# Design review: a nanobody against an ASCH domain-containing protein

The nanobody covered a mostly helical surface of an ASCH domain-containing protein. One stretch of helix offered hydrophobic side chains between an aspartate and an arginine, while another presented a glycine surrounded by aromatic and charged residues.

Target sequence: MVFLFKDFHMAPILRGEKTQTRRLHKHPRRVGSIHQCRTTLFGQPFARIRIKRVWQERLCDISVEDALAEGGYTPEEYIRGMLEMHEKRGLQRTDLVWCYEFEVV

Starting nanobody: QVQLVESGGGLVQAGGSLRLSCAASRSESKSRYQGWYRQAPGKQRELVADITSYGRTFYADSVKGRFTIARDNAKNTAYLQMNSLKPEDTAVYYCNAAPRGPFGDELWGQGTQVTVSS

Modelled complex:
């Protein structure tokens, strides 16, 4: 299983600053599972992560601490970015997202 | 529209040095991270070095101790000092600027060739 990230998230993940990611997929990954991190689907992985925690919350409920863990964002920056990224899907700030806390292994 | 302007590539003998520069075309644009990537023929592009607006750095293992990244926040410019160059450092070097938000478009330079001869 693979997590895809933007190129600019590679270094924050490797530095241990980005320790969370939020996804709109149907099937959550399990606590304890190990996944490759890639920037392209068929490229070489830049890291491997172990999932430490999985939960759901409304997008708008992201805390200050969790937004920092997403890569050093404020909640407003993060919420706006998610809404813009998923505009054509009609994502709303009250929609549930799958949340993952992870560590590089 | 914001553009990245790269300079400093070229041909150098092994053991030599080069300094790459990457500047954003508009001072009002702020990147969260600035970085250098490289791509050798037939290989996947790899992260070389990255620096935050607060000065925290990351280096690929292959360049640690030889390359230094620095950032001039007033100019929104990143520099890559490359010392003790080796033939395996030969690649096209690209600068990258991360957007302010988590999902915005990143910016890439057009690339500059670095060639290290033995």
């Amino acid at each position: 299983m693979v997590f895809l990230f933007k190129d600019f998230h590679m270094a924050p993940i490797l530095r241990g600053e980005k320790t969370q990611t939020r996804r709109l997929h149907k099937h959550p990954r399990r606590v304890g599972s190990i996944h490759q991190c890639r920037t392209t689907l068929f490229g070489q992985p830049f890291a491997r992560i172990r999932i430490k925690r999985v939960w759901q919350e409304r997008l708008c409920d992201i805390s200050v601490e969790d937004a920092l863990a997403e890569g050093g964002y404020t909640p407003e920056e993060y919420i706006r970015g998610m809404l813009e990224m998923h505009e054509k899907r009609g994502l709303q700030r009250t929609d549930l997202v799958w949340c993952y806390e992870f560590e590089v292994v | 529209q914001v553009q990245l302007v790269e300079s400093g590539g070229g041909l150098v003998q092994a053991g030599g040095s080069l300094r790459l520069s990457c500047a954003a075309s508009r001072s009002e644009s702020k990147s969260r991270y600035q970085g250098w990537y490289r791509q050798a023929p037939g290989k996947q592009r790899e992260l070389v070095a990255d620096i935050t607006s607060y000065g925290r750095t990351f280096y690929a293992d292959s360049v640690k101790g030889r390359f230094t990244i620095a950032r001039d926040n007033a100019k929104n410019t990143a520099y890559l000092q490359m010392n003790s160059l080796k033939p395996e450092d030969t690649a096209v070097y690209y600068c990258n600027a991360a957007p302010r938000g988590p999902f915005g478009d990143e910016l890439w330079g057009q690339g500059t060739q670095v060639t290290v001869s033995s």

All structures and outcomes were computed rather than measured, with each effect judged by comparing predicted interfaces. Residues are numbered sequentially along each chain, not by an antibody scheme.

Initially, the binder's CDR2 lay against target Ala11, Leu14, Arg15 and Glu17, its framework met target Asp7 and Met10, and its CDR3 spanned target Phe8, Tyr73 and the helix around Gly81. Each round mutated the template, meaning the best design so far.

## Round 1: Ala98His

In silico, the Ala98His variant's affinity fell far below the template's. Ala98 in CDR3 had rested against target Phe8, and with histidine the binder could not be placed reliably. The larger ring may have been hard to accommodate there.

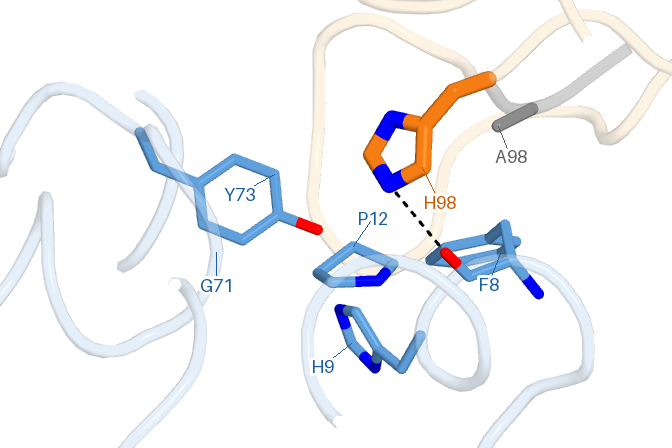
Ala98His near target Phe8 and Tyr73, with the old side chain gray, the new one orange and target residues blue. Throughout, dashed lines are the polar contacts of just the one model drawn; the text goes by what most predictions agree on, which may be fewer bonds.

## Round 2: Asp50Ser and Phe58Tyr

The predicted effect of Asp50Ser with Phe58Tyr was a large reduction in binding. In the template's CDR2, Asp50 formed a salt bridge with target Arg15, and Phe58 covered target Ala11 and Leu14. The variant gave no dependable complex. Losing the charge pair was a plausible cause, though neither mutation was tested alone.

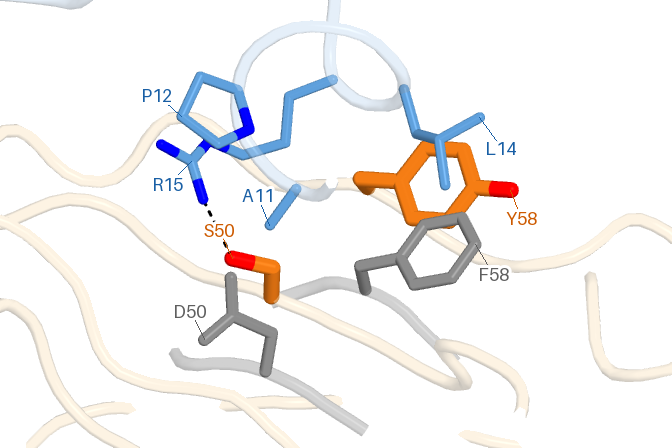
Asp50Ser and Phe58Tyr beside target Ala11, Leu14 and Arg15.

## Round 3: Glu106Ser

Glu106Ser was predicted to make the nanobody a tighter binder than the template. Glu106 in CDR3 had touched target Phe8 but held its negative charge close to target Asp7. Serine hydrogen-bonded to that aspartate, as did binder Trp108, although binder Tyr37 stopped packing against it. Exchanging repulsion for hydrogen bonds probably explained the gain, and Ser106 was carried forward.

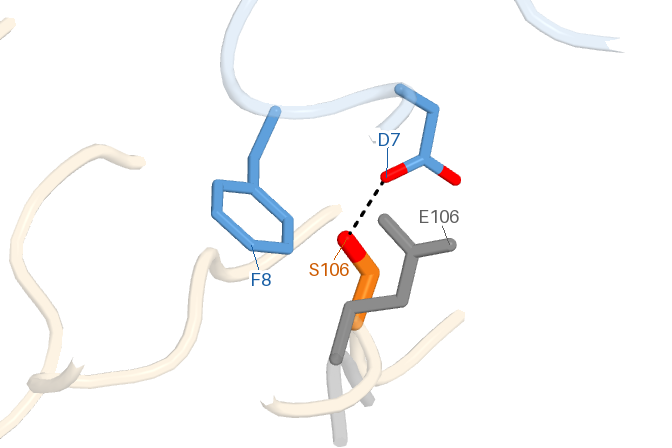
Glu106Ser beside target Asp7 and Phe8.

## Round 4: Ala98His

For Ala98His on the Ser106 template, the computed call was much worse. Alanine had still been in contact with target Phe8, and histidine again left the binding mode uncertain. Relieving the charge conflict had apparently done little to accommodate it.

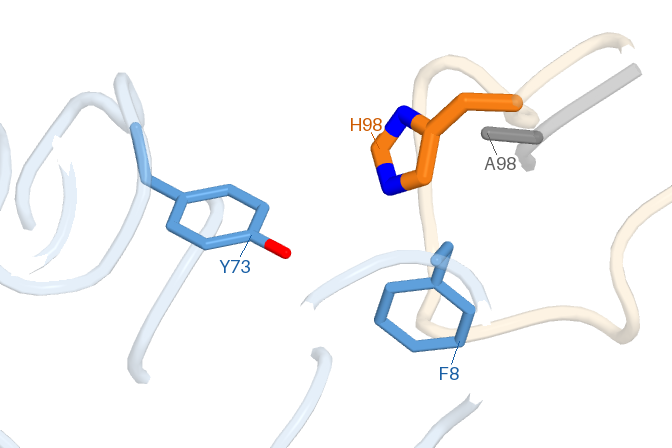
Ala98His with target Phe8 and Tyr73.

## Round 5: Phe58Glu, Pro99Asp and Pro102Phe

Modelled affinity declined steeply from the template's with Phe58Glu, Pro99Asp and Pro102Phe. Phe58 had lain against target Leu14 and Arg15, Pro99 against target Phe8, and Pro102 against target Tyr73, Tyr78 and Gly81. No trustworthy pose emerged. Carboxylates beside hydrophobic residues could have been costly, as could removing prolines that stiffened CDR3.

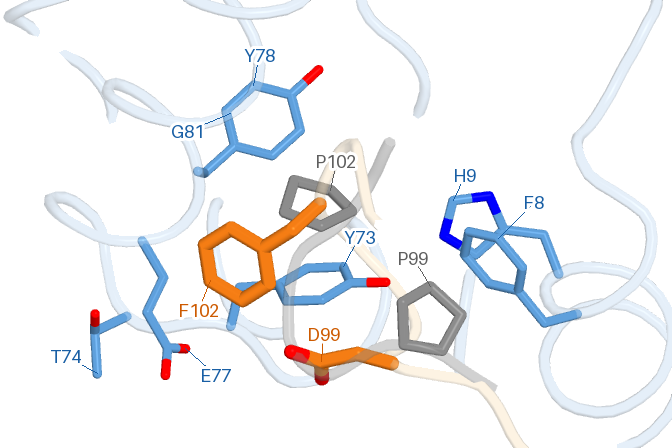
Pro102Phe and Pro99Asp, laid onto the template's pose, near target Phe8, Tyr73 and Tyr78.

## Round 6: Tyr33Asn and Phe58Leu

Judged against the template, Tyr33Asn with Phe58Leu improved predicted binding. Leu58 kept phenylalanine's contacts with target Leu14 and Arg15 and also reached Ala11, suggesting a good aliphatic fit to this helix.

In CDR1, Tyr33 had contacted target Pro12 and Arg15 and hydrogen-bonded to the backbone of target Gly71, whereas Asn33 only grazed Arg15. Binder Arg32 also lost its interactions with target Gly72, Tyr73 and Glu77. Given these losses, the contacts did not fully explain the gain, and neither mutation could be credited alone. Both entered the template.

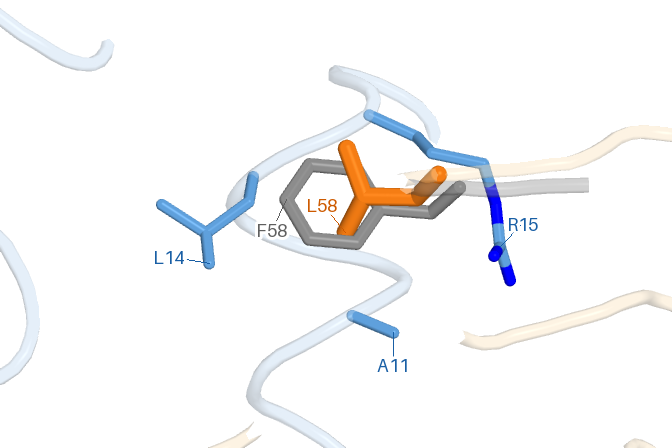
Phe58Leu against target Ala11, Leu14 and Arg15.

## Round 7: Leu58Val

Leu58Val made the nanobody a looser binder than the template in the prediction. Both side chains touched target Ala11, Leu14 and Arg15, so their partners did not account for the difference. The shorter, beta-branched valine may have fitted less snugly.

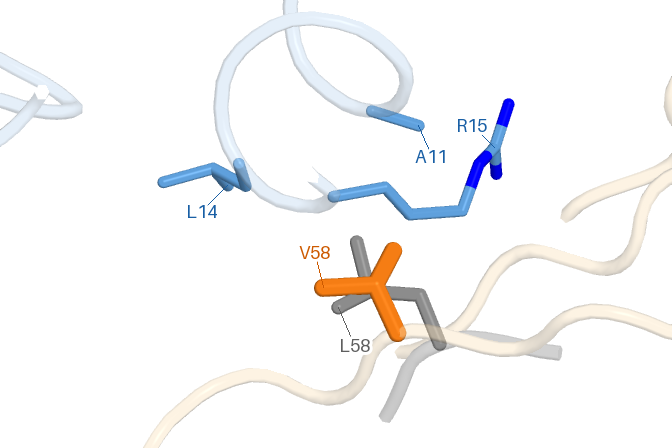
Leu58Val against target Ala11, Leu14 and Arg15.

## Round 8: Asp50Gln and Thr57Asp

Asp50Gln with Thr57Asp drew a computed call of far worse than the template. Asp50 had paired with target Arg15, which binder Thr57 only brushed, and the variant could not be positioned with confidence. Neutral glutamine cannot form that salt bridge, and an acid at position 57 apparently did not substitute.

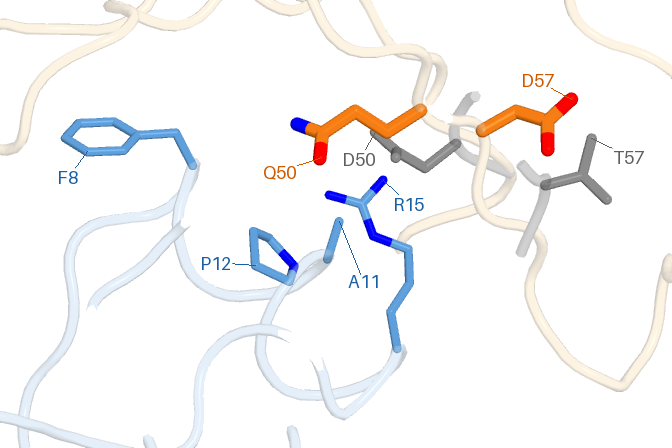
Asp50Gln and Thr57Asp near target Ala11, Pro12 and Arg15.

## Round 9: Gly101Tyr, Phe103Trp and Gly104Gln

In silico, affinity improved greatly over the template with Gly101Tyr, Phe103Trp and Gly104Gln. Gly101 had scarcely met the target, while Tyr101 leaned on target Glu77. Phe103 had contacted target Gly81, and Trp103 extended that coverage to Glu77, Arg80 and Glu84. Gln104, like the glycine before it, made only glancing contact.

A helical glycine leaves a shallow hollow among its neighbours, which plausibly suited the broad indole, though the mutations were not separated here. Elsewhere, binder Thr52 gained contact with target Arg15, while binder Ala98 eased away from target Phe8 and Pro102 from target Tyr78. All three mutations were carried forward.

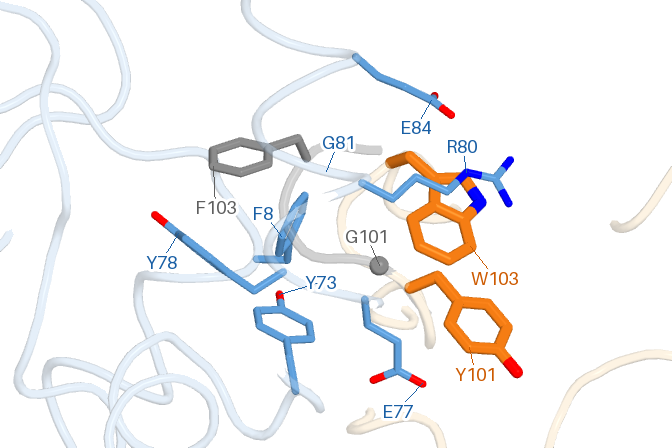
Phe103Trp and Gly101Tyr with target Glu77, Arg80, Gly81 and Glu84.

## Round 10: Ala98His and Trp103Ile

The modelled effect of Ala98His with Trp103Ile was a large reduction in binding relative to the template. His98 met target Phe8 and hydrogen-bonded to target Tyr73, and binder Tyr101 gained a hydrogen bond to target Arg80. Ile103, however, left the helix around target Gly81 for target Phe8. The added contacts seemingly could not replace tryptophan's coverage, although histidine may have carried its own cost.

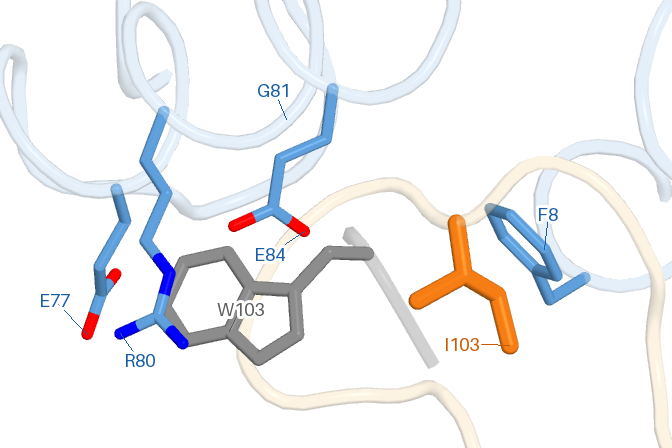
Trp103Ile with target Phe8, Glu77, Gly81 and Glu84.

## Round 11: Ser31Phe, Thr52Ser and Ala98His

Ser31Phe, Thr52Ser and Ala98His were predicted to give a much looser binder than the template. Ser31 in CDR1 had no stable partner, Thr52 had rested on target Arg15, and Ala98 had skimmed target Phe8. No reliable complex was obtained. The earlier single mutants made His98 a suspect without clearing the other changes.

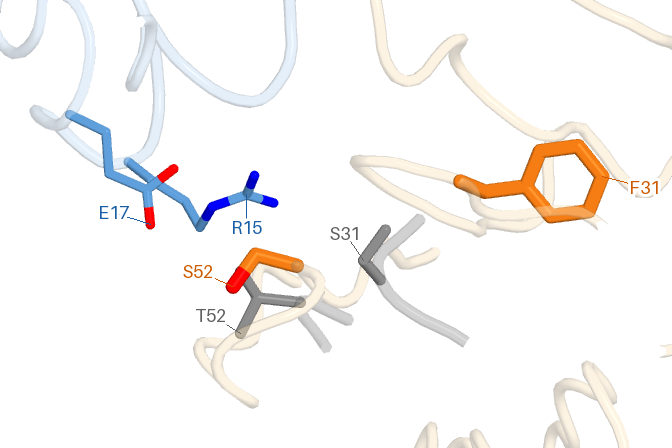
Thr52Ser and Ser31Phe with target Arg15 and Glu17.

## Round 12: Ser29Leu, Tyr101Gly and Trp103Ile

For Ser29Leu, Tyr101Gly and Trp103Ile, the predicted call was far worse than the template. Position 29 in CDR1 made no lasting contact either way. Gly101 gave up target Glu77, Ile103 kept only target Gly81 and Glu84, and binder Pro102 lost target Gly81. Thinner CDR3 packing was the likely cause.

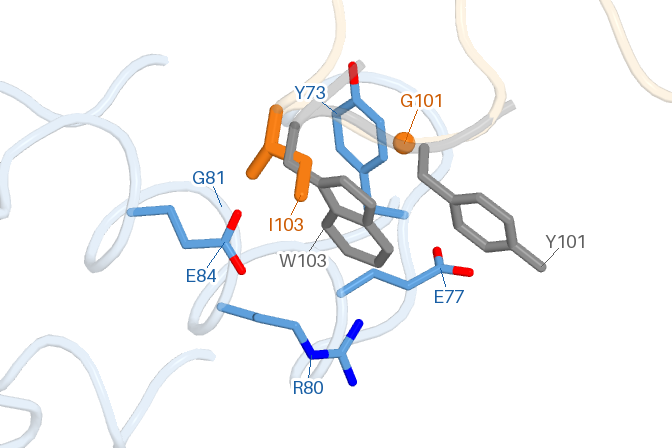
Trp103Ile and Tyr101Gly near target Tyr73, Glu77, Gly81 and Glu84.

## Round 13: Pro102Ser and Trp103Ile

Computed affinity dropped far below the template's with Pro102Ser and Trp103Ile. Ser102 traded proline's packing against target Tyr73, Glu77 and Gly81 for a hydrogen bond to target Glu84, and Ile103 moved to target Phe8 and Met85. Binder Ser106 and Trp108 lost their hydrogen bonds to target Asp7, though binder Tyr37 gained one to its backbone, suggesting a shift beyond the mutated pair.

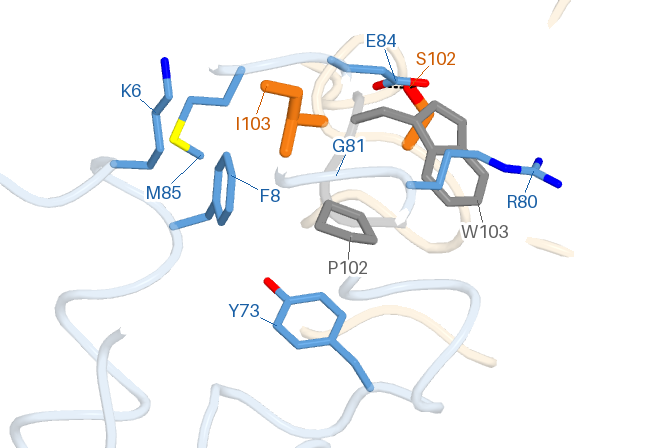
Trp103Ile and Pro102Ser among target Phe8, Tyr73, Glu84 and Met85.

## Round 14: Thr52Ser and Trp103Ile

Against the template, the predicted effect of Thr52Ser with Trp103Ile was a large loss of binding. Ser52, lacking threonine's methyl group, hardly reached target Arg15, and Ile103 lost tryptophan's contacts with target Glu77 and Arg80. A new salt bridge from binder Lys30 to target Glu77 apparently failed to compensate.

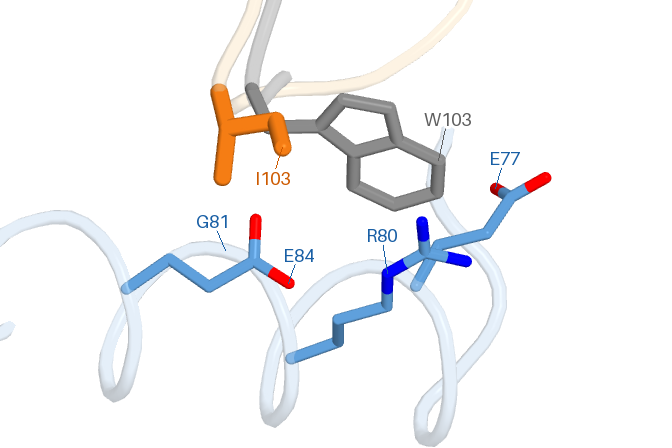
Trp103Ile beside target Glu77, Arg80, Gly81 and Glu84.

## Round 15: Pro102Arg

Pro102Arg was modelled as a looser binder than the template. Arginine kept target Tyr73 and Gly81, lost Glu77, and added Phe8, Tyr78 and Met82, with a hydrogen bond to the Tyr78 backbone. These wider contacts did not explain the decline. Partly burying a charge or losing proline's rigidity may have outweighed them.

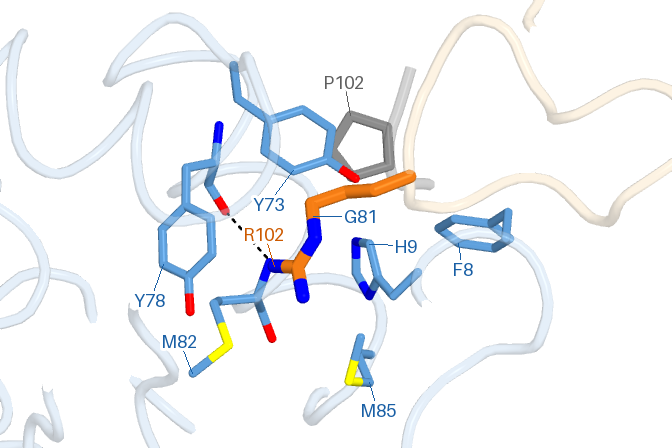
Pro102Arg among target Phe8, Tyr73, Tyr78, Gly81 and Met82.

## Round 16: Ala98His, Tyr101Gly and Pro102Ser

The computed call on Ala98His, Tyr101Gly and Pro102Ser was worse than the template. His98 lay against target Phe8 while binder Pro99 lost that contact, and Gly101 and Ser102 only skimmed the surface. Binder Trp103 exchanged packing against target Glu77 and Arg80 for target His9 and Tyr73, plus a hydrogen bond to the Glu77 backbone. Tryptophan's new contacts may have softened the loss.

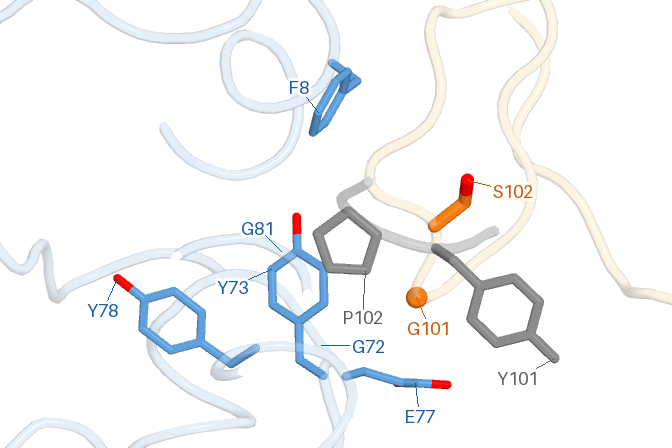
Pro102Ser and Tyr101Gly near target Phe8, Gly72, Tyr73 and Glu77.

## Round 17: Tyr101Gly and Trp103Ile

In silico, Tyr101Gly with Trp103Ile lowered affinity sharply relative to the template. Gly101 no longer covered target Glu77, Ile103 reached only target Gly81 and Glu84, and binder Thr52 lost target Arg15. This supported a role for the aromatic pair without apportioning it between them.

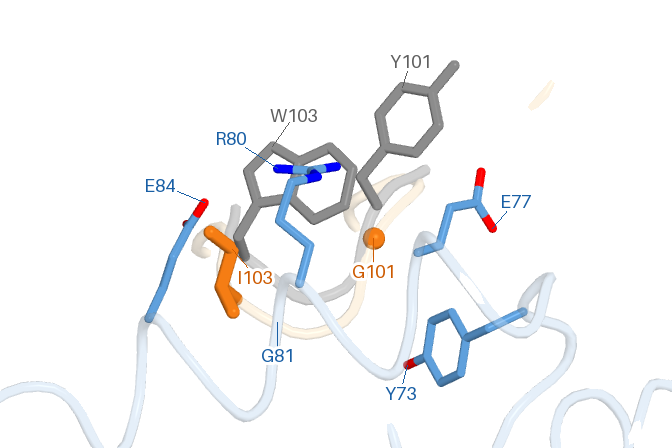
Trp103Ile and Tyr101Gly with target Glu77, Arg80, Gly81 and Glu84.

## The resulting design

The best design was the round 9 variant, which carried Tyr33Asn, Phe58Leu, Gly101Tyr, Phe103Trp, Gly104Gln and Glu106Ser. Its interface was modelled with confidence, and its predicted binding was far better than the starting nanobody's.

Final sequence: QVQLVESGGGLVQAGGSLRLSCAASRSESKSRNQGWYRQAPGKQRELVADITSYGRTLYADSVKGRFTIARDNAKNTAYLQMNSLKPEDTAVYYCNAAPRYPWQDSLWGQGTQVTVSS

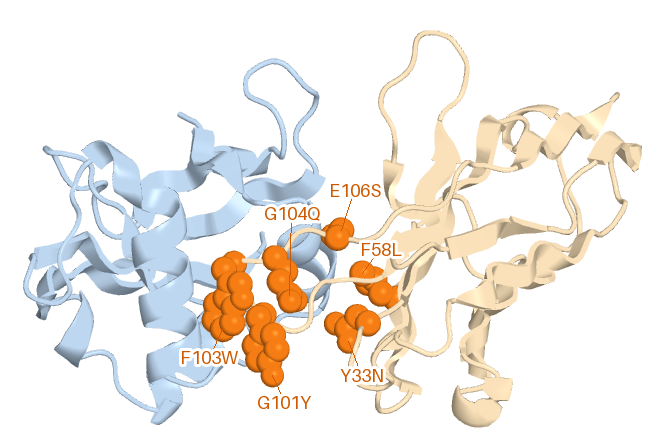
The whole final complex, with the target pale blue, the binder pale orange and side chains that differ from the start as orange spheres.

## What this target wants from a binder

The predictions favored broad aromatic coverage of the helix around target Gly81, supplied by binder Tyr101 and Trp103 with Pro102 between them. On the other helix, they favored leucine over valine at binder position 58, against target Ala11 and Leu14, and designs that kept Asp50 opposite target Arg15. Near target Asp7, a small neutral hydrogen-bonding residue at binder position 106 was preferred to an acid. Target Phe8 was best met by the binder's compact Ala98 and Pro99. Salt bridges from binder Arg56 to target Glu17 and from binder Arg100 to target Glu77 were also present in the final model, but neither arginine was varied.

The predictions disfavored histidine at binder position 98, arginine at 102, and every combination that removed Asp50, replaced Pro102 or put isoleucine at 103. Extra contacts alone did not ensure a better result, and the favored designs matched local charge while keeping CDR3 laid along the target helix.